Researcher: The target is a NUDIX domain-containing protein from Bacillaceae.

Target sequence: MYVICVQNGKLIVINKNVGRYINRYDLPRVSLEDRESLAVALKREFLVETGFNVEIIKNIGITEFMLATDWRGLTDVHHVAVFYLVKQISGGLIVPEQFEGQDSLGAVWVSEKEISSGKASPLVLKAFEWIKTNGLGLEGNYYSKWKVVKSEKE

Starting minibinder: GARRILLDIDGLPVIAENVAAMPPGSPQRRRLQNIVTAAQRFRAEHPELADEFEAEVDADDDVVLRRVQ

Predicted complex (target, then binder):
């Protein structure tokens, strides 16, 4: 599941270092075990990834993305995503320690003007759509060509 | 040629709750519920697997999950 944190029209995003969204901005992700409290997991993992202590405001809802990608060959991805709105209550941006399994190179505030499908995952684009419209529509969730951004330093 | 299908559904208990809250009878809700049911079954049978699955969709829109190798 994914976290939307907005302040002054800017969105918290991470610099993604693995997967089909590598070298793009992505939303902070929280992984939930079947018996784990969402509130505890979200607050813990979001603090680790961003440096922010947050309050969970609401469940925004669910949407899905379909991507025809070149990731690991010709791969069609069906990504089902749930979004939560949070509010920062304290803390400040950090650069997380890099280790095997860490999928973020750090968090940053971005405005919509800094964002495009070449620079950001579909989740970031959808988050800005929600900020503007309060909706998680299915329009624009199909990516008939998704090219992974490769880095020469990988 | 066959394309790989990857299903990314991390946070399955939360996804299941959100799907159940979708409008009854919608085609999207039905499709997503089938995916949730298949994923829940697969995770119960393979608890050590990652949150990403390789999926195949049959003619009835039923989802068959496989371990990513």
């Amino acid at each position: 599941m994914y976290v939307i944190c907005v302040q002054n029209g800017k969105l918290i995003v991470i610099n993604k270092n693995v997967g089909r969204y590598i070298n793009r901005y992505d939303l902070p992700r929280v992984s939930l075990e079947d018996r784990e409290s969402l509130a505890v997991a979200l607050k813990r993992e979001f603090l680790v990834e961003t440096g922010f202590n947050v309050e969970i405001i609401k469940n925004i809802g669910i949407t899905e993305f379909m991507l025809a990608t070149d990731w690991r060959g010709l791969t069609d991805v069906h990504h089902v995503a749930v979004f939560y709105l949070v509010k920062q209550i304290s803390g400040g941006l950090i650069v997380p320690e890099q280790f095997e399994g860490q999928d973020s190179l750090g968090a940053v505030w971005v405005s919509e003007k800094e964002i495009s499908s070449g620079k950001a995952s579909p989740l970031v684009l959808k988050a800005f759509e929600w900020i503007k419209t309060n909706g998680l529509g299915l329009e624009g969730n199909y990516y008939s060509k998704w090219k992974v951004v490769k880095s020469e330093k990988e | 040629g066959a394309r790989r299908i990857l299903l990314d559904i991390d946070g399955l208990p939360v996804i299941a709750e959100n799907v159940a809250a979708m409008p009854p009878g919608s085609p999207q809700r039905r499709r997503l519920q089938n995916i949730v049911t298949a994923a829940q079954r697969f995770r119960a049978e393979h608890p050590e697997l990652a949150d990403e699955f390789e999926a195949e969709v049959d003619a009835d829109d039923d989802v068959v999950l496989r371990r990513v190798q």

All structures and binding changes here are computed, with none confirmed by measurement.

In the binder's second helix, L32 rests against target E64 and V80. Does L32E gain or lose predicted affinity?

Modeller: It loses a great deal, and no reliable pose emerges. A carboxylate probably suits neither the greasy valine nor the acidic glutamate.

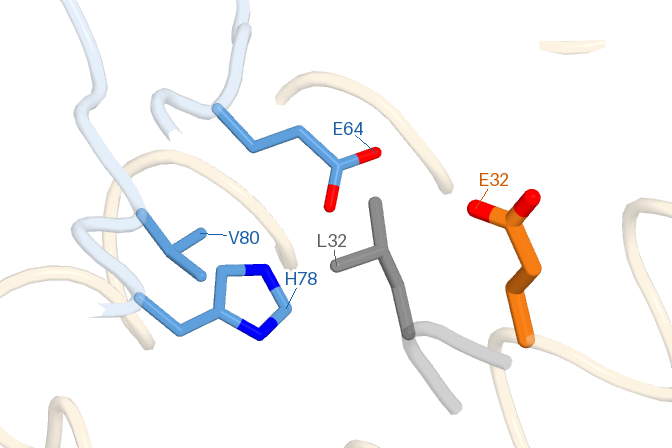
L32E, laid onto the earlier pose near target E64, H78 and V80, with the old side chain gray, the new one orange and target residues blue. Here and below, any dashes link polar atoms that lie close in one sampled model; a bond that most other predictions lack is treated as absent in the text.

Researcher: Binder I9 touches target V80, N18 hydrogen-bonds to target N59 and contacts I62 and V82, and E52 grazes target R20 and W71. Are I9A, N18S and E52D together harmful or helpful?

Modeller: Very harmful, by prediction, leaving no dependable pose. All three side chains shorten and may fall short of their partners.

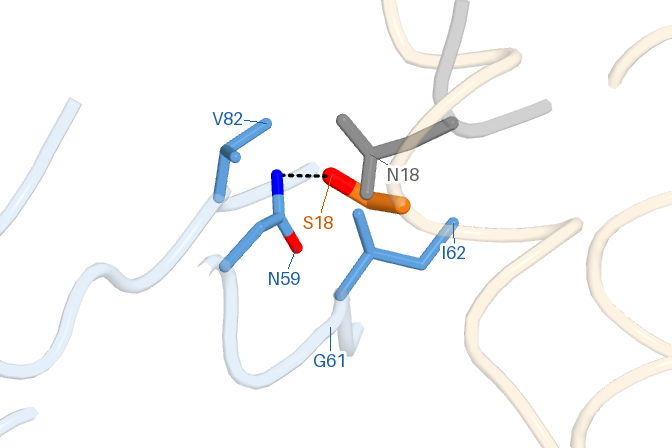
N18S beside target N59, I62 and V82.

Researcher: Binder R3 pairs with target D76, and I15 meets target V80. What do R3W, I15M and N18V do to binding?

Modeller: Predicted binding weakens sharply, with no trustworthy placement. Losing R3's charge or N18's amide could matter, but the edits can't be separated.

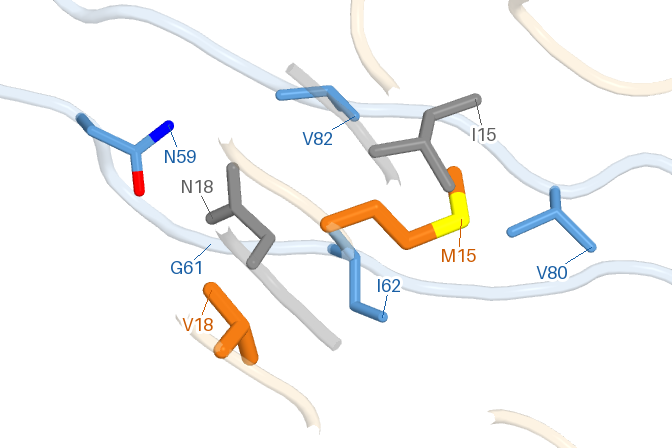
N18V and I15M near target N59, I62, V80 and V82.

Researcher: I35, in the binder's second helix, just brushes target H78. Would I35F tighten or loosen the modelled grip?

Modeller: Neither, likely. The ring lies against H78, but binder L6 loses target W71, perhaps cancelling any gain. I35 stays.

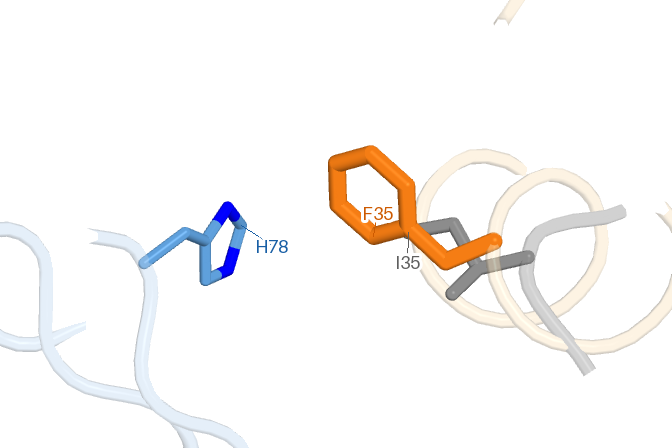
I35F beside target H78.

Researcher: Binder L6 touches target W71 and V77, while D8 forms salt bridges with target R20 and R29. Both backbones pair with the target's strand. Tighter or looser after L6N, D8N and L32K?

Modeller: Far looser, as predicted, and the pose is uncertain. Two hydrophobic side chains and a charge vanish together, so none can be singled out.

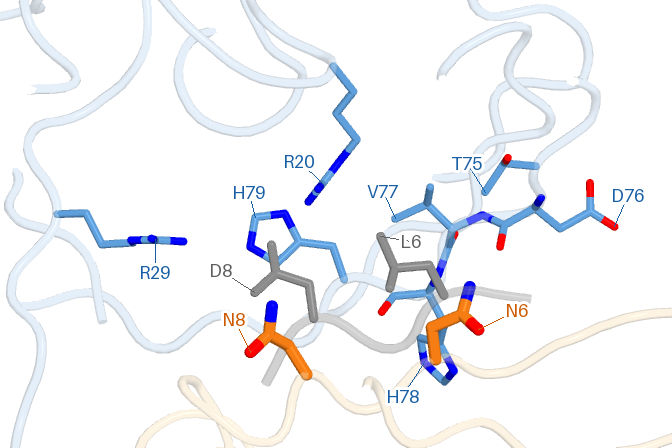
L6N and D8N, laid onto the earlier pose near target R20, R29 and T75 to H79.

Researcher: Back to binder L32, against target E64 and V80. Will the target be bound less tightly after L32H?

Modeller: Yes, much less tightly in the prediction, with no convincing pose. Glutamate and histidine both fare badly, suggesting this site needs a nonpolar side chain.

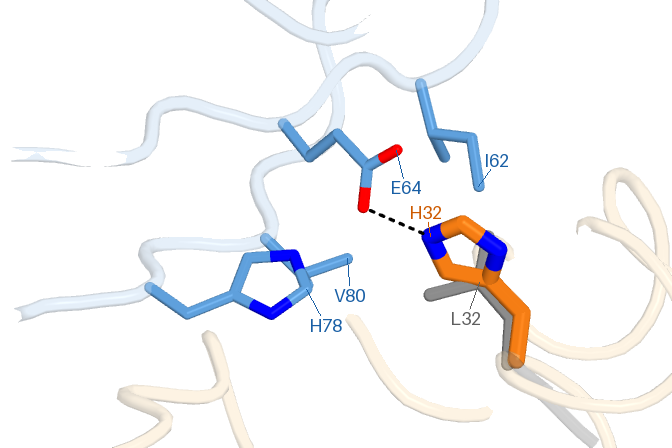
L32H among target I62, E64, H78 and V80.

Researcher: P13, in the binder's first helix, has no lasting target contact. Does P13K gain or lose affinity?

Modeller: Neither is predicted, so proline stays. The lysine only skims target D34, probably too loosely for the opposite charges to help.

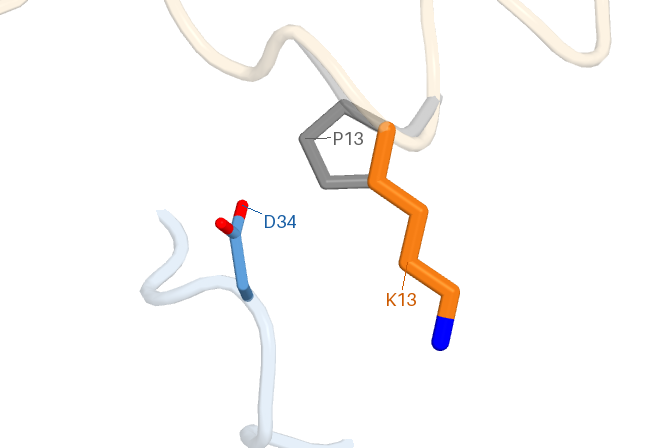
P13K near target D34.

Researcher: Q28, in the binder's second helix, hydrogen-bonds to target E64 and touches L138. Is Q28M harmful or helpful?

Modeller: Helpful, by prediction, and it becomes the running best. Methionine lies against E64, binder L32 reaches target I62, and binder R4 adds contacts with target L74 and T75, though binder L6 loses W71. Nonpolar packing may be worth more here than an exposed hydrogen bond.

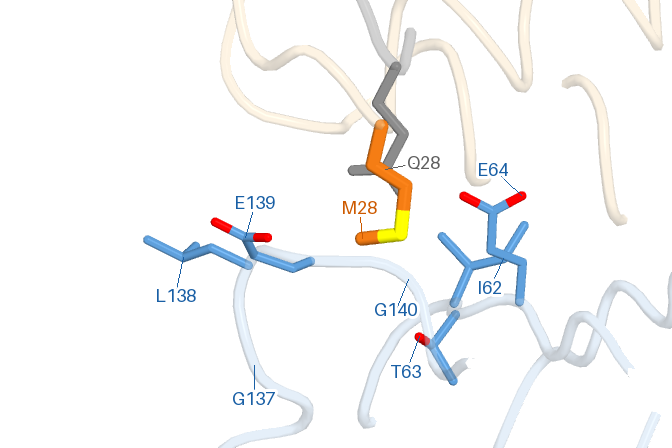
Q28M near target I62 to E64 and G137 to G140.

Researcher: Binder A2 grazes target T75, L7 touches target H78, and R31 bridges to target E64. What do A2S, L7K and R31E do?

Modeller: They greatly weaken predicted binding, and no credible pose remains. R31E sets acid against acid, a plausible cause, though L7K may contribute.

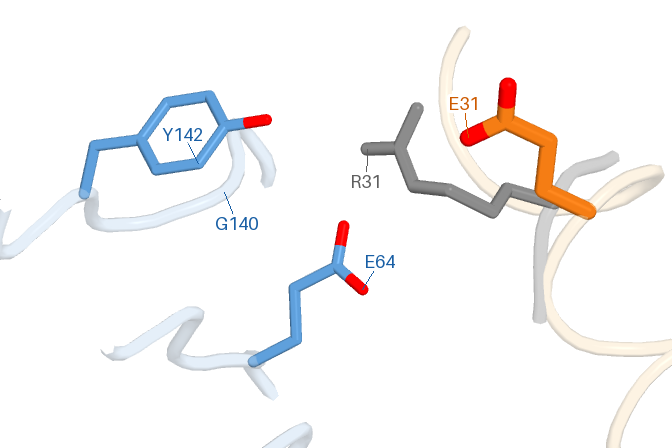
R31E near target E64, G140 and Y142.

Researcher: In the binder's first strand, L6 now touches target L74 and V77, with backbone bonds to D76 and H78. Would L6D tighten or loosen the modelled grip?

Modeller: Neither, so it isn't kept, but the pose moves. D6 takes over binder D8's role, bridging to target R20 and R29 and bonding to the backbone of H78 and V80. The strand seems to slip two residues, trading old contacts for similar ones.

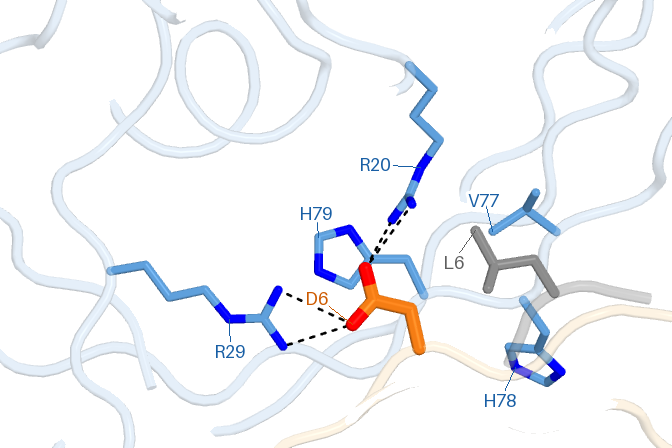
L6D near target R20, R29 and V77 to H79, with the old binder laid onto the new pose.

Researcher: Binder loop residue D10 bridges to target R29 and hydrogen-bonds to S31, L32 touches target I62, E64 and V80, and D58 makes no stable contact. Tighter or looser after D10Y, L32E and D58Y?

Modeller: Much looser in the prediction, without a reliable pose. L32E was already damaging alone, so this says little about the tyrosines.

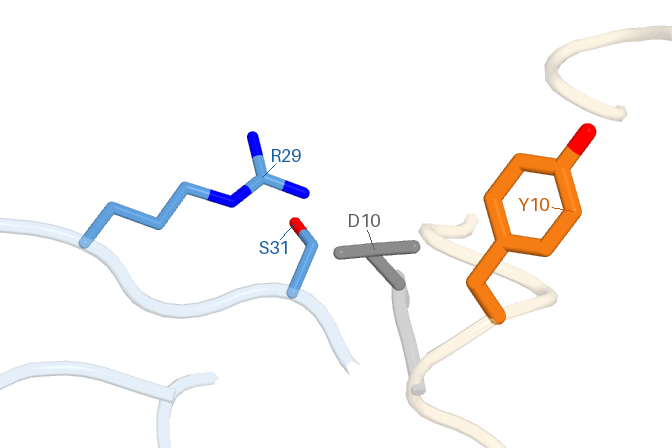
D10Y, laid onto the earlier pose near target R29 and S31.

Researcher: R4, in the binder's first strand, touches target G73 and L74 and bonds to the backbone of T75 and D76. Will the target be bound less tightly after R4L?

Modeller: Yes, less tightly, as modelled. L4 touches target R20 and L74 and takes over binder L6's backbone bonds to D76 and H78. This apparent slip puts L6 against R20, where leucine can't supply a countercharge.

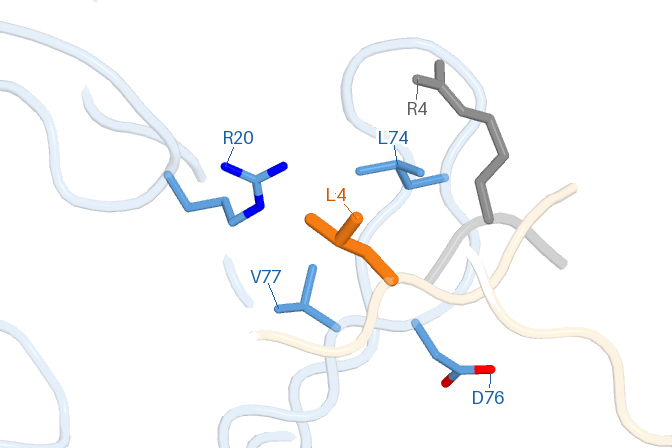
R4L near target R20, L74, D76 and V77, with the old binder laid onto the new pose.

Researcher: Binder loop residue I9 leans on target V80. Does I9N gain or lose affinity?

Modeller: It loses much of its predicted affinity. Asparagine holds no contact, the pose shifts, and binder L7 covers V80 instead. That valine apparently favors a hydrophobic neighbor.

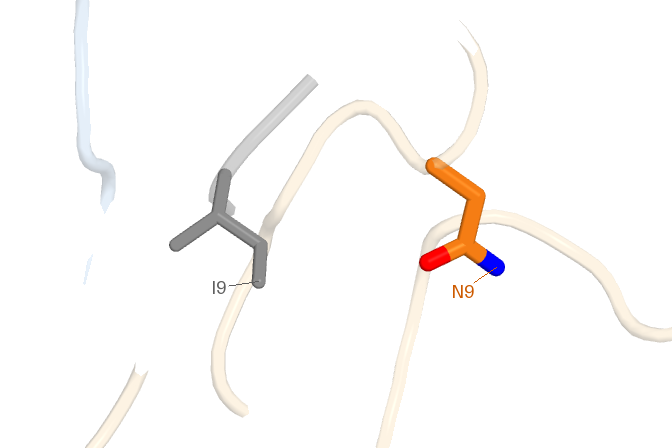
I9N, with the old binder laid onto the new pose and no target residue close enough to draw.

Researcher: Binder D10 holds target R29 and S31, D58 has no stable partner, and A59's backbone bonds to target R72. Are D10Y, D58F and A59E harmful or helpful?

Modeller: Very harmful, by prediction. In a shifted pose, Y10 meets target L32, E33 and D34, while F58 and E59 hold nothing. Lost polar bonds may be responsible.

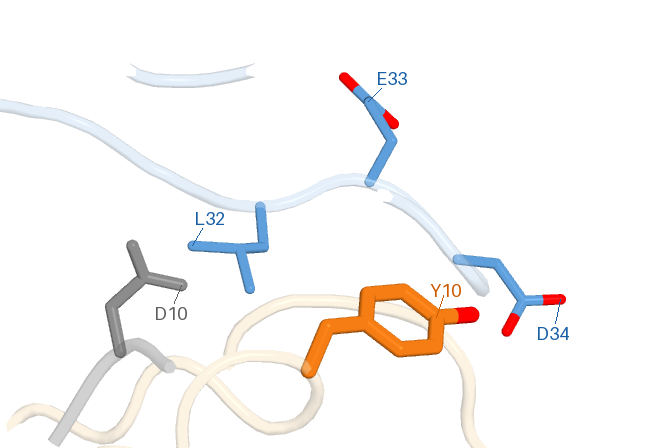
D10Y near target L32, E33 and D34, with the old binder laid onto the new pose.

Researcher: What does D10Y alone do, given the aspartate's bonds to target R29 and S31?

Modeller: It weakens predicted binding. Tyrosine touches both but makes neither the salt bridge nor the hydrogen bond, so bulk seems a poor substitute for charge.

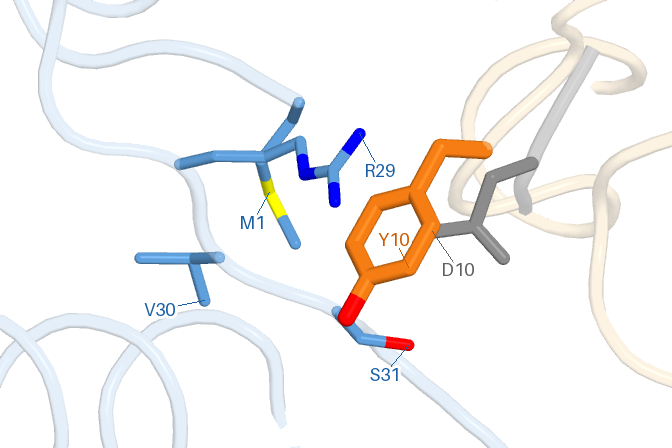
D10Y near target M1, R29, V30 and S31.

Researcher: Binder R4 and L6 line the target's strand from L74 to H78, while F42, in the second helix, has no lasting contact. Would R4L, L6D and F42L together tighten or loosen the modelled grip?

Modeller: Tighten it, giving a new running best. The pose shifts: L4 touches target V77, D6 bridges to target R20, and their backbones bond to D76, H78 and V80. Binder L7 covers V80, and D8 reaches target M1. The original leucine and aspartate pattern reappears two residues earlier, which may explain why edits that didn't help singly work together. L42 still has no contact, and its share is unknown.

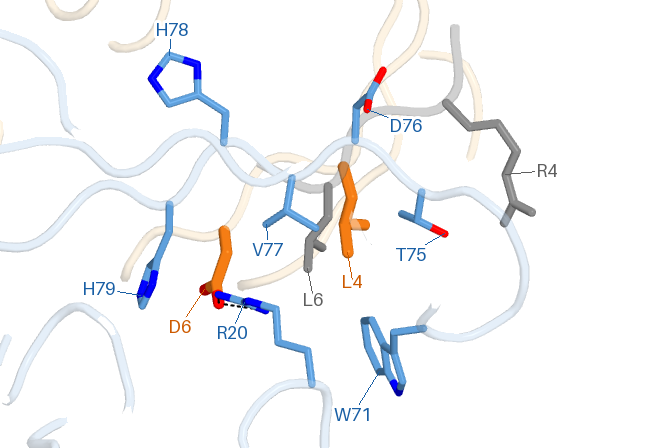
L6D and R4L near target R20, W71 and T75 to H79, with the old binder laid onto the new pose.

Researcher: Binder I5 brushes target H78, G11 grazes target M1 and L32, and M22 touches target I62. Tighter or looser after I5S, G11V and M22V?

Modeller: Far looser, as predicted. V11 sits against both neighbors, but S5 loses contact, V22 scarcely reaches I62, and binder L4 and D6 lose packing. Valine might also strain a loop that had glycine's flexibility.

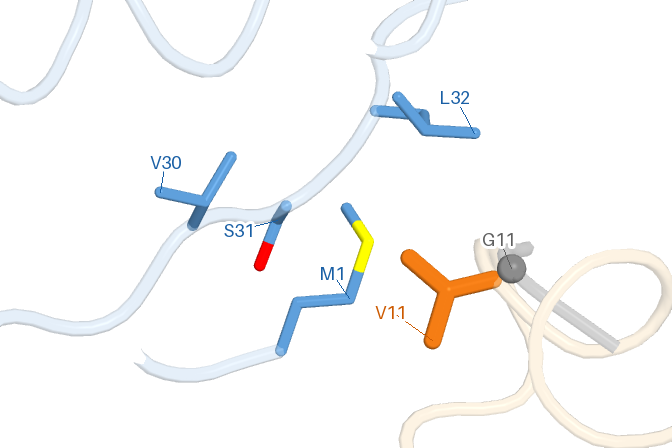
G11V near target M1, V30, S31 and L32.

Researcher: V14, in the binder's first helix, touches target M1. Will the target be bound less tightly after V14I?

Modeller: No, about equally tightly in the prediction, so valine stays. Isoleucine also reaches target L38, but the contacts don't explain why that brings no gain.

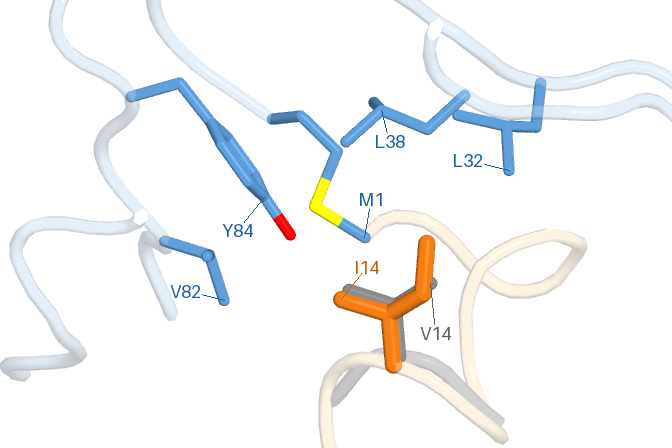
V14I among target M1, L32, L38, V82 and Y84.

Researcher: Binder L7 covers target V80, M28 now touches target T63, E64 and L138, and D51 bridges to target R29. Do L7F, M28L and D51G gain or lose affinity?

Modeller: They lose predicted affinity. F7 only skims V80 and R29, L28 misses T63, and G51 makes no bridge. Binder E52's bridge to target R20 also goes. Any of these could contribute.

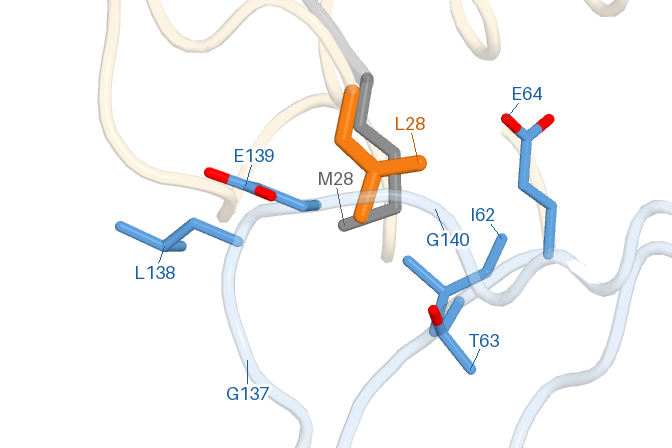
M28L near target I62 to E64 and G137 to G140.

Researcher: Which design is best overall, and what does this target want?

Modeller: The best carries R4L, L6D, Q28M and F42L, and is predicted to bind far better than the start: GARLIDLDIDGLPVIAENVAAMPPGSPMRRRLQNIVTAAQRLRAEHPELADEFEAEVDADDDVVLRRVQ

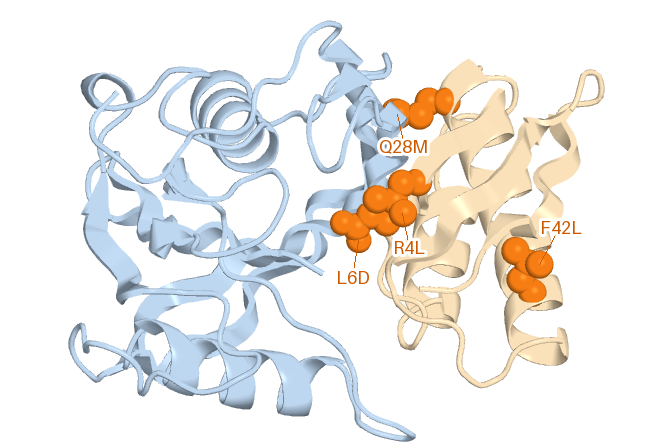
The final complex, with the target pale blue, the binder pale orange and changed side chains as orange spheres.

The predictions favor a binder strand paired with target D76 to V80, with leucine at position 4 beside V77 and aspartate at 6 beside R20, introduced together. Binder acids D51 and E52 meet target R29 and R20.

They also favor nonpolar side chains at binder 7, 22, 28 and 32, covering the target's V80, I62 and neighboring surface. Binder N18 bonds to target N59 and R31 pairs with target E64, though neither was edited alone.

They disfavor polar residues at binder 32 and, in the earlier pose at least, asparagine at 9 or tyrosine at 10. Extra bulk at 14 or 35 brings no predicted gain.